# Designing a minibinder against a DNA repair methyltransferase

The target is methylated-DNA-(protein)-cysteine S-methyltransferase from *Candidatus* Koribacter versatilis.

Target sequence: MRYATHVPKTDKNLFKEFLAQIRRIPRGKVATYGDVAYAAGYPGYARQVAWALHGGGGSVPWQRVVGSEGKILLTGEHGFEQRMRLQGEGVSFIGLRVDMKTHHFSFFGKKKPAKKKSAAKKR

Starting binder sequence: MSEREFEREFNRLFDMVFRAFREGNPDEAERLFEKLKRLVERSKGNRRLRKKERKEYREMVSAMRYYVRRLKRGEFFPEFERIFRDLEDQ

Backbone model:
Amino acid sequence: MRYATHVPKTDKNLFKEFLAQIRRIPRGKVATYGDVAYAAGYPGYARQVAWALHGGGGSVPWQRVVGSEGKILLTGEHGFEQRMRLQGEGVSFIGLRVDMKTHHFSFFGKKKPAKKKSAAKKR
Amino acid sequence: MSEREFEREFNRLFDMVFRAFREGNPDEAERLFEKLKRLVERSKGNRRLRKKERKEYREMVSAMRYYVRRLKRGEFFPEFERIFRDLEDQ
């Protein structure tokens, strides 16, 4: 079942929420498209984050949004520009990927420990 | 050349290109671009790098060529000016 193939034309609040989360990413840090979507309350909406950036991203630090494992997904001149902007912020790279160990921004911090999948602990 | 060695050399040269752009030095930027181009061209037969990654490196080098040519023509880069100004203030 696919839920993320349609975004209503009148749902510009969705894109505003994505852009608002992107504004929270500090200089020298990055987050993935999926991180942004999850932080905005729309898990699984990573493609819609990319669309929001394409249509209205000029006013936000769009360069701080990367693909999984720190990959720059923009190609050509835009990808080169993104890397130059990130290097100007002090972001380091391993090959073509951001060093996520050093530069990944967490929107939530450590709010809760991960639950164990298979069994509840006895007290 | 191992994948890690290739990655380190690519990034070393890319960092030097970044500095050449910041300093407005087109001859140095071109010299470093040619080194990067040769490094990536030598990776074509390197089974230590995945085919998709090699294509991505070639695309980054192609984009760099575009900006090096603009720098050599004396073009102004408003898209990078804030970045370079911020680094100077440190």
């Amino acid at each position: 079942m696919r839920y993320a193939t349609h975004v209503p034309k009148t749902d510009k609040n969705l894109f505003k929420e994505f852009l608002a989360q992107i504004r929270r990413i500090p200089r020298g840090k990055v987050a993935t498209y999926g991180d942004v979507a999850y932080a905005a309350g729309y898990p699984g909406y990573a493609r819609q984050v990319a669309w929001a950036l394409h249509g209205g991203g000029g006013s936000v630090p769009w360069q701080r949004v990367v693909g999984s494992e720190g990959k720059i997904l923009l190609t050509g001149e835009h990808g080169f520009e993104q890397r130059m902007r990130l290097q100007g912020e002090g972001v380091s790279f391993i090959g073509l990927r951001v060093d996520m160990k050093t530069h990944h921004f967490s929107f939530f911090g450590k709010k809760k420990p991960a639950k164990k999948k298979s069994a509840a602990k006895k007290r | 050349m191992s994948e890690r060695e290739f990655e380190r050399e690519f990034n070393r040269l890319f960092d030097m290109v970044f500095r050449a752009f910041r300093e407005g030095n087109p001859d140095e930027a071109e010299r470093l671009f040619e080194k990067l181009k040769r490094l990536v061209e030598r990776s074509k037969g390197n089974r230590r790098l995945r085919k998709k990654e090699r294509k991505e490196y070639r695309e980054m080098v192609s984009a760099m060529r575009y900006y090096v040519r603009r720098l050599k023509r004396g073009e102004f880069f408003p898209e990078f000016e804030r970045i370079f100004r911020d680094l100077e203030d440190q």

All structures and binding effects described here are computed predictions rather than measurements.

## Helix 3 and its flanking loops

The first variant changes binder Arg50 to Gln, Glu56 to Thr and Glu79 to Asp, and ranks worse than the starting design, which remains the template (the best design so far). Gln50 removes a positive charge near target Arg97, but Thr56 trades a salt bridge with target Lys71 for packing on target Leu96. Where Glu79 packs against target Glu81, Asp79 presents a nearby like charge. Binder Phe10 and Met60 also lose target Leu96. No single mutation can be blamed.

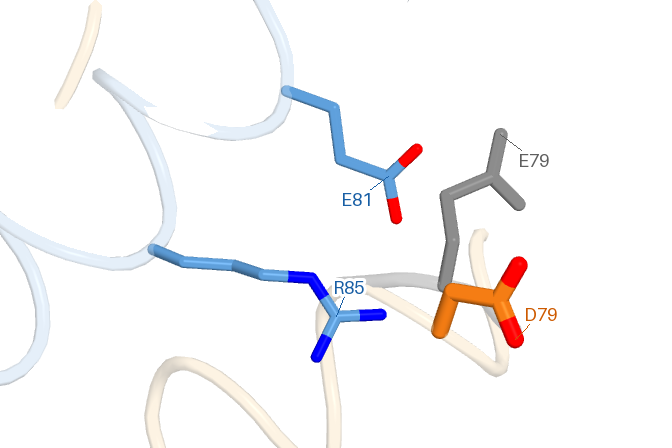
Binder Glu79 to Asp beside target Glu81 and Arg85, with the old side chain gray, the new one orange and target residues blue. The close-ups each come from a single predicted structure, whose polar contacts are dashed; the text goes by what most predictions agree on, which may be fewer bonds.

Changing binder Glu56 to Met, Tyr57 to Phe and Tyr66 to Lys has a strongly negative predicted effect. No reliable bound arrangement emerges, so the new contacts are unknown. In the template, Glu56 pairs with target Lys71, Tyr57 lies against target Gly95 and Leu96, and Tyr66 meets target Glu77. Disturbing all these places together may leave helix 3 poorly anchored.

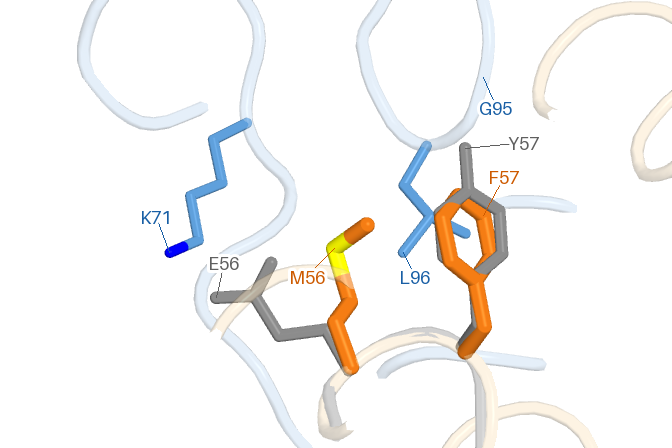
Binder Glu56 to Met and Tyr57 to Phe, laid onto the template's pose near target Lys71, Gly95 and Leu96.

Binder Tyr67 to Val, alone, scores far below the template. The tyrosine spans target Glu77 and Phe80, whereas the short, branched valine reaches only the latter. Losses spread further: binder Phe18, Phe21 and Phe80 lose target Gly88, Met84 and Glu81, respectively. Tyr67 therefore seems to help seat the surrounding aromatic residues.

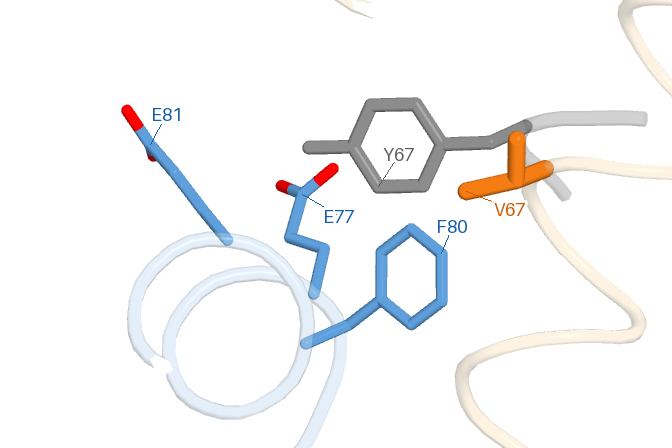
Binder Tyr67 to Val with target Glu77, Phe80 and Glu81.

## Helix 1 and the patch around target Phe80 and Met84

With binder Phe18 to Val, Glu56 to Gln and Phe84 to Tyr, the variant is expected to be a much weaker binder. Its placement on the target is uncertain. The template's Phe18 covers target Met84, Gln87 and Gly88, while its Phe84 only grazes that methionine. Glycine leaves room on a helix surface for a partner's bulky ring, so shrinking position 18 is a plausible cause, though it is not isolated.

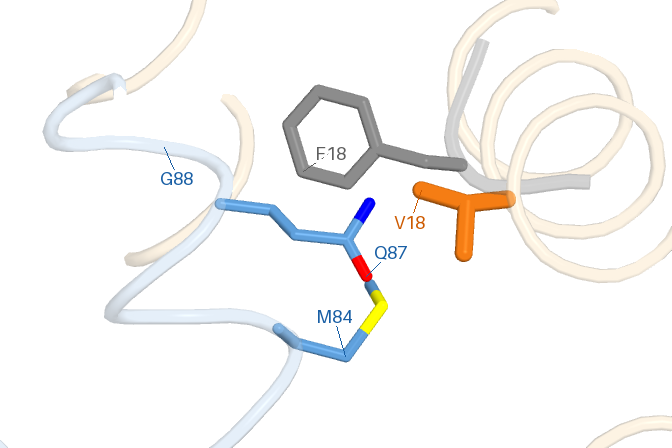
Binder Phe18 to Val beside target Met84, Gln87 and Gly88.

Binder Asn11 to Tyr, Phe14 to Asp and Glu56 to Gln together rank far worse, and give no dependable model of the complex. In the template, Phe14 nestles among target Phe80, Arg83, Met84 and Gln87, and Asn11 hydrogen-bonds to target Arg83 and the backbone of target Phe93 and Gly95. Aspartate would put a charge that is costly to bury where a ring sits, and tyrosine may crowd the asparagine's site.

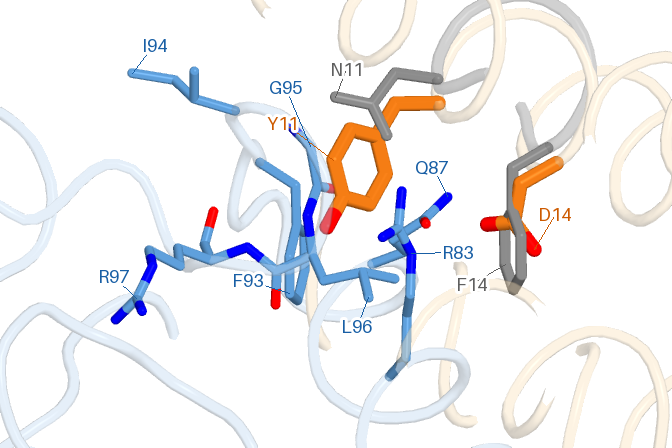
Binder Phe14 to Asp and Asn11 to Tyr, overlaid on the template's pose by target Arg83, Gln87 and Phe93 through Arg97.

The single binder mutation Phe21 to Lys is far inferior by the score. Phenylalanine rests on target Met84, a favorable pairing of an aromatic ring with a sulfur-containing side chain, but lysine finds no lasting contact. The binder shifts, with its Phe18 losing target Gln87 and Gly88 and its Tyr67 losing target Glu77. A modest-looking hydrophobic contact apparently helps hold the whole face in register.

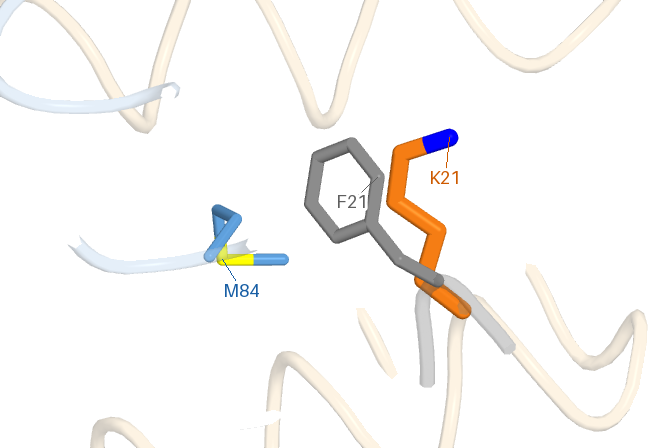
Binder Phe21 to Lys next to target Met84.

Combining binder Asn11 to Asp, Ala63 to Asn and Tyr67 to Phe gives a large negative predicted effect. Locally, much looks attractive: Asp11 forms a salt bridge with target Arg83 and keeps the hydrogen bond to target Gly95, while Asn63 adds one to the backbone of target Gly76. However, binder positions 66 and 67 both lose target Glu77, and binder Phe10 and Met60 lose target Leu96. The new polar contacts may not repay the lost packing.

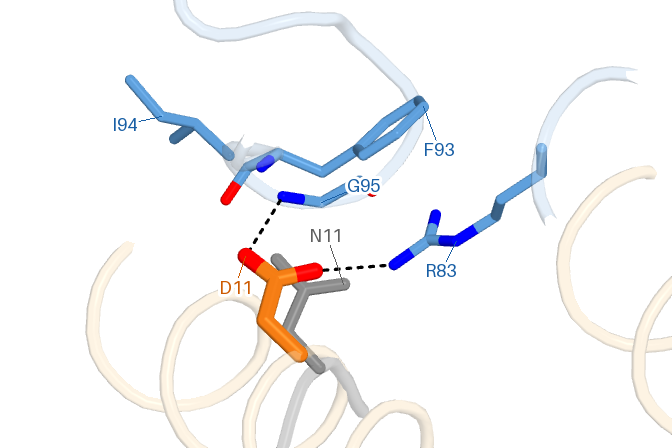
Binder Asn11 to Asp with target Arg83, Phe93, Ile94 and Gly95.

A variant carrying binder Asp15 to Gln, Tyr67 to Met and Phe80 to Met scores far below the template. Met67 preserves the tyrosine's contacts, but Gln15 loses the hydrogen bond to target Gln87. Binder Phe80 fits against target Phe80, Glu81 and Met84, whereas its replacement only brushes that patch. A flexible chain may substitute poorly for a flat ring here, although the mutations' effects cannot be separated.

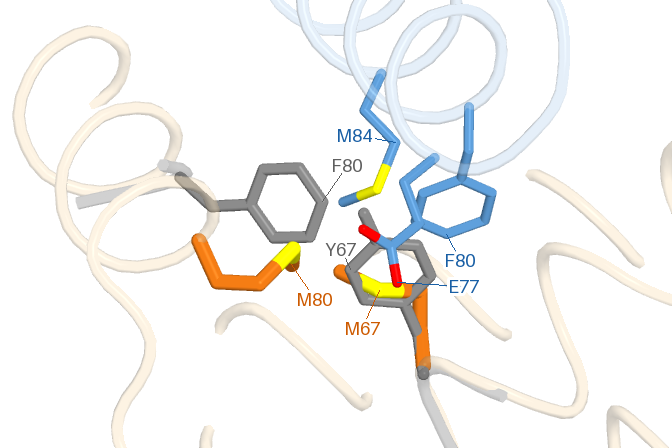
Binder Phe80 to Met and Tyr67 to Met near target Glu77, Phe80 and Met84, with the template laid onto the new pose.

## The C-terminal tail and the contact helices

Binder Glu88 to Ala ranks better and becomes the template. Neither side chain makes a stable contact with the target from this position in the tail, so the contacts do not explain the gain.

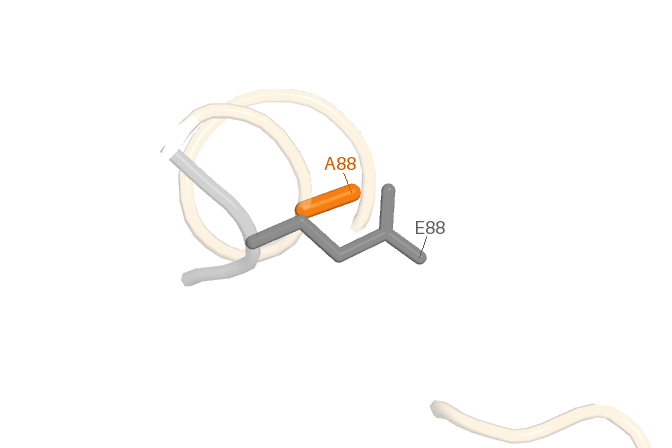
Binder Glu88 to Ala, with no target residue close enough to draw.

On this template, binder Asn11 to Arg, Phe14 to Leu and Leu87 to Val are predicted to weaken binding greatly. The variant cannot be placed with confidence. Arginine would bring a long, positive side chain to where Asn11 hydrogen-bonds with target Arg83, and leucine offers less surface than Phe14 to the target helix. Leu87 only skims target Gly88, making the helix 1 mutations the likelier causes.

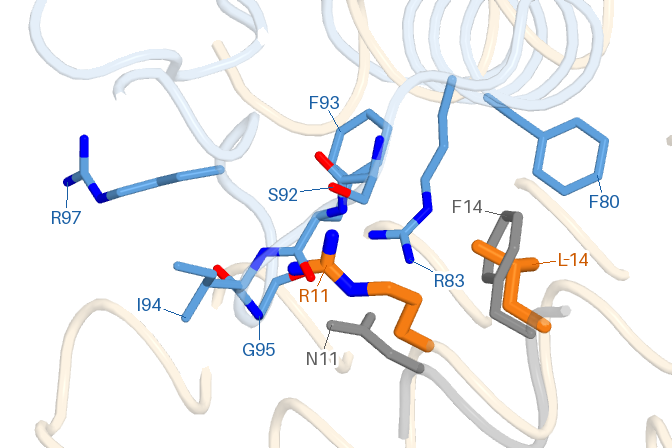
Binder Asn11 to Arg and Phe14 to Leu, placed on the template's pose near target Phe80, Arg83, Phe93 and Gly95.

For binder Ala63 to Lys, the predicted effect is strongly negative. Alanine sits against target Gly76, and lysine also touches target Phe80. Elsewhere, binder Glu53 gains a salt bridge with target Arg97, but binder Phe10 loses target Leu96 and binder Asn11 loses both its hydrogen bond and its packing with target Gly95. A long side chain in this tight spot may lever helix 1 away from the target loop.

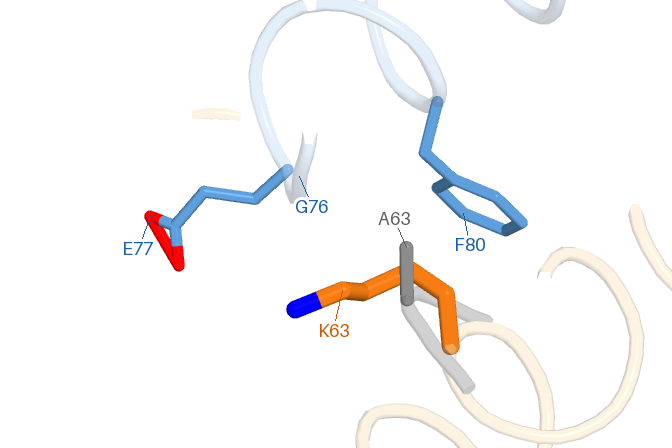
Binder Ala63 to Lys with target Gly76, Glu77 and Phe80.

Binder Glu56 to Ala scores about the same as the template and is not kept. The salt bridge with target Lys71 gives way to a faint touch on target Leu96, and binder Asp86 loses its bridge to target Arg27. These ion pairs appear to contribute little, as is common where water competes for the charges.

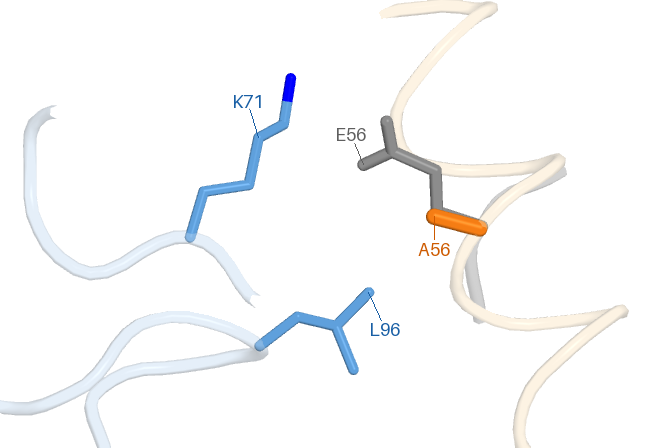
Binder Glu56 to Ala near target Lys71 and Leu96.

Changing binder Leu87 to Gly gives a variant that is superior by the score, and it is carried forward with Ala88. Leucine makes only glancing contact with target Gly88, and glycine has no steady partner. A more flexible tail might settle more easily, but the contacts offer no clear explanation.

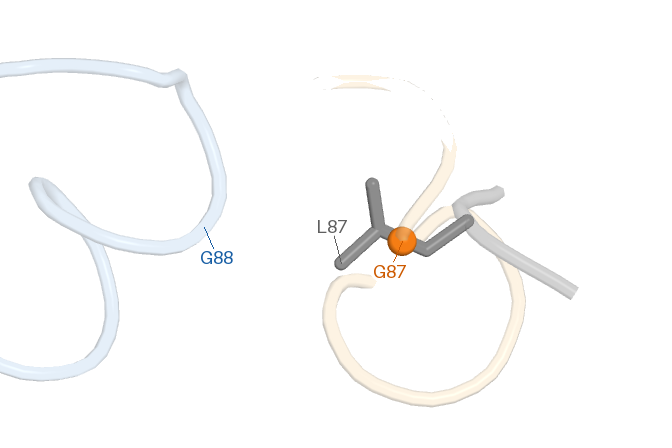
Binder Leu87 to Gly beside target Gly88.

## The target's Gly95 and Gly76 loops and the interface rim

Binder Asn11 to Ile, Asp15 to Tyr and Phe18 to Leu rank far worse than the updated template, with no trustworthy docking. Isoleucine cannot make the asparagine's side-chain hydrogen bonds, tyrosine replaces the compact partner of target Gln87, and leucine removes the ring lying over target Met84 and Gly88. Any of these could contribute.

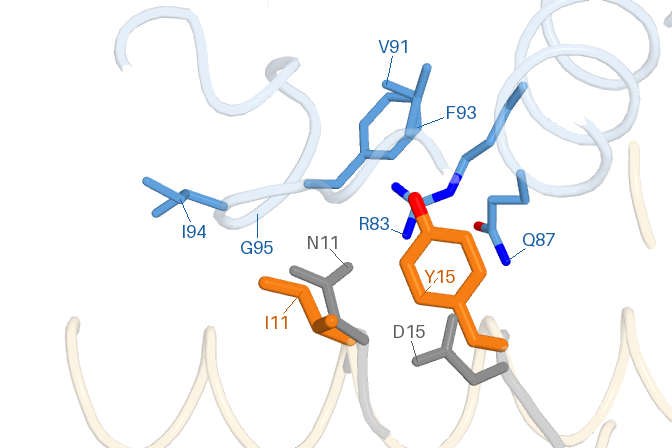
Binder Asn11 to Ile and Asp15 to Tyr, superimposed on the template's pose by target Arg83, Gln87, Phe93 and Gly95.

With binder Ala63 to Gln, the variant is expected to be a weaker binder. Glutamine keeps the alanine's contacts with target Gly76 and Phe80 and adds target Glu77. Yet binder Phe10 and Met60 lose target Leu96, and binder Asp15 loses its hydrogen bond to target Gln87. As with lysine, extra local contact comes with losses farther away.

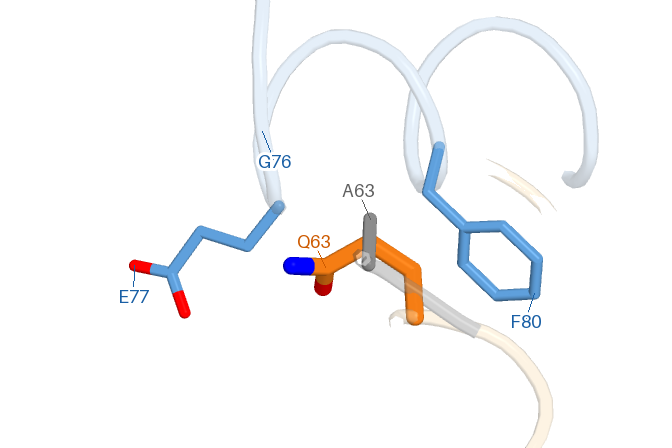
Binder Ala63 to Gln with target Gly76, Glu77 and Phe80.

The variant with binder Glu7 to Gln, Asn11 to Thr and Lys52 to Arg scores above the template and replaces it. Gln7 extends the packing at its position from target Gly95 to Ile94, and binder Phe10 gains target Gly95. Thr11 retains the hydrogen bond to that glycine's backbone but gives up those to target Arg83 and Phe93. Arg52, though still positive, no longer sits close to target Lys71. Closer loop packing or reduced repulsion could explain the gain, and the credit cannot be divided.

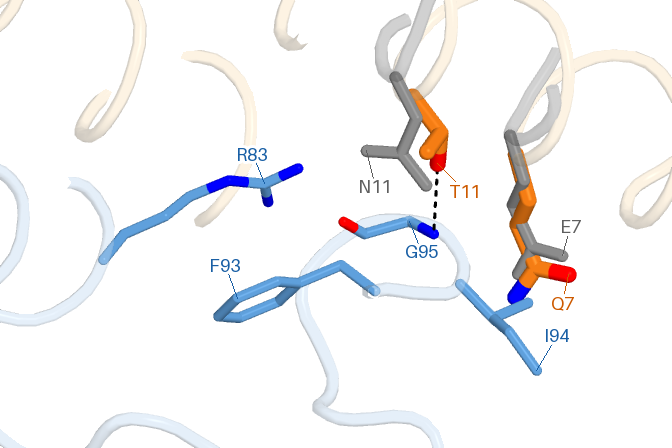
Binder Asn11 to Thr and Glu7 to Gln with target Arg83, Phe93, Ile94 and Gly95.

Binder Asp89 to Gly leaves the ranking essentially unchanged, so the template stays. A marginal contact with target Gly88 disappears, and binder Phe14 picks up target Met84. This tail side chain seems to matter little.

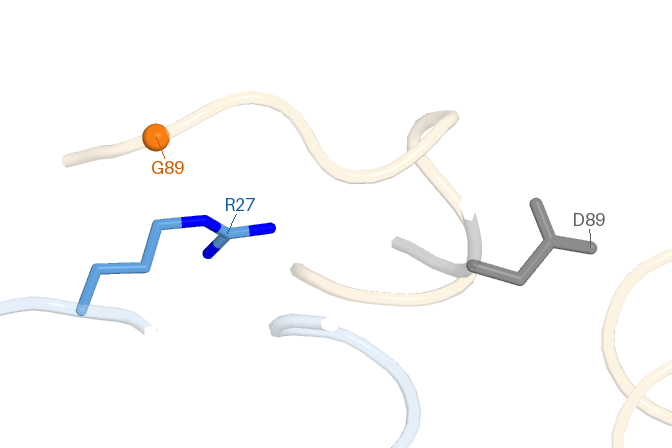
Binder Asp89 to Gly with target Arg27, the template laid onto the new pose.

Binder Ala63 to Leu is inferior by the score. Leucine adds target Glu77 to the alanine's contacts with target Gly76 and Phe80, but binder Glu79 loses a backbone hydrogen bond to target Arg85. Charged, polar and hydrophobic replacements each rank below alanine, which suggests that size is the shared problem.

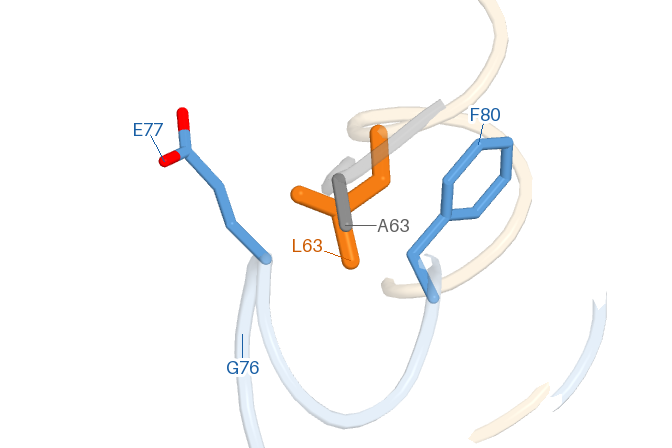
Binder Ala63 to Leu with target Gly76, Glu77 and Phe80.

The predicted effect of binder Gln7 to Ser is roughly neutral, and Gln7 is retained. The shorter serine scarcely reaches target Ile94 and Gly95, where glutamine packs. Binder Phe10 loses target Gly95, while binder Phe14 gains target Met84. The glutamine's packing thus appears dispensable, or is offset elsewhere.

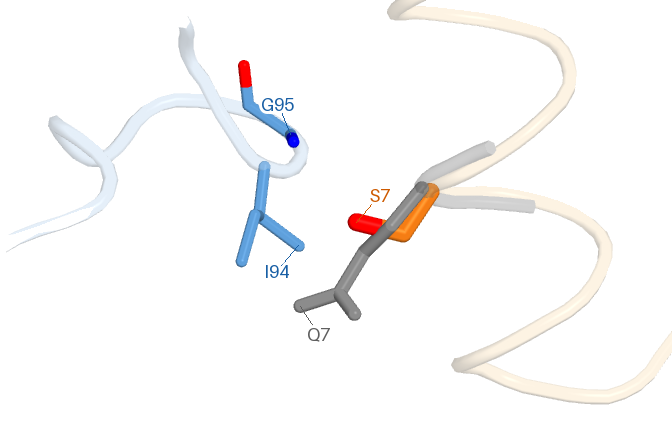
Binder Gln7 to Ser beside target Ile94 and Gly95.

## The interface as a whole

The best design overall carries Glu7 to Gln, Asn11 to Thr, Lys52 to Arg, Leu87 to Gly and Glu88 to Ala. It ranks far better than the start, and its interface is predicted with confidence.

Final binder sequence: MSEREFQREFTRLFDMVFRAFREGNPDEAERLFEKLKRLVERSKGNRRLRKRERKEYREMVSAMRYYVRRLKRGEFFPEFERIFRDGADQ

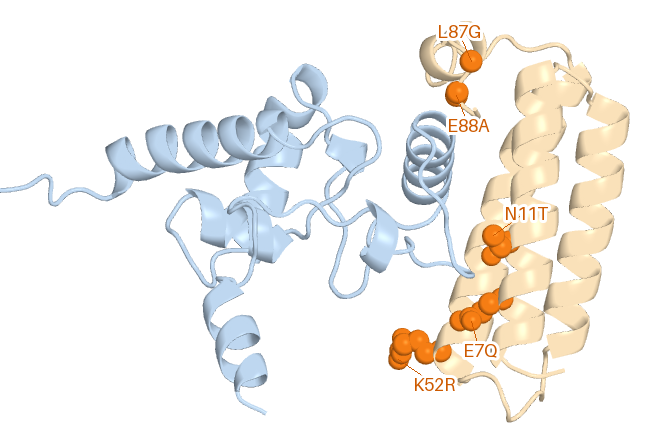
The final complex, with the target pale blue, the binder pale orange and side chains that differ from the start as orange spheres.

The predictions favor a broad aromatic face against the target helix bearing Phe80, Met84 and Gly88. Single mutations make the clearest case for binder Phe21 and Tyr67. Binder Phe14, Phe18 and Phe80 also look worth keeping, though that evidence comes from combined mutations. Binder Phe10, Tyr57, Met60 and Met64 complete the modelled hydrophobic packing across target Leu96 and Phe80.

Around this core, the predictions favor a small residue, alanine, at binder position 63, opposite target Gly76. The better-ranked designs have a compact, neutral hydrogen-bonding residue, Thr or Asn, at position 11 for the backbone of target Gly95, and keep Asp15 for target Gln87. Binder positions 7, 56 and 89 tolerate smaller side chains, and the tail scores better with Gly87 and Ala88.

The changes to avoid, by these predictions, are shrinking the core aromatics, replacing them with charges and enlarging binder position 63. A new salt bridge or hydrogen bond is a poor reason to accept a mutation that disturbs packing elsewhere.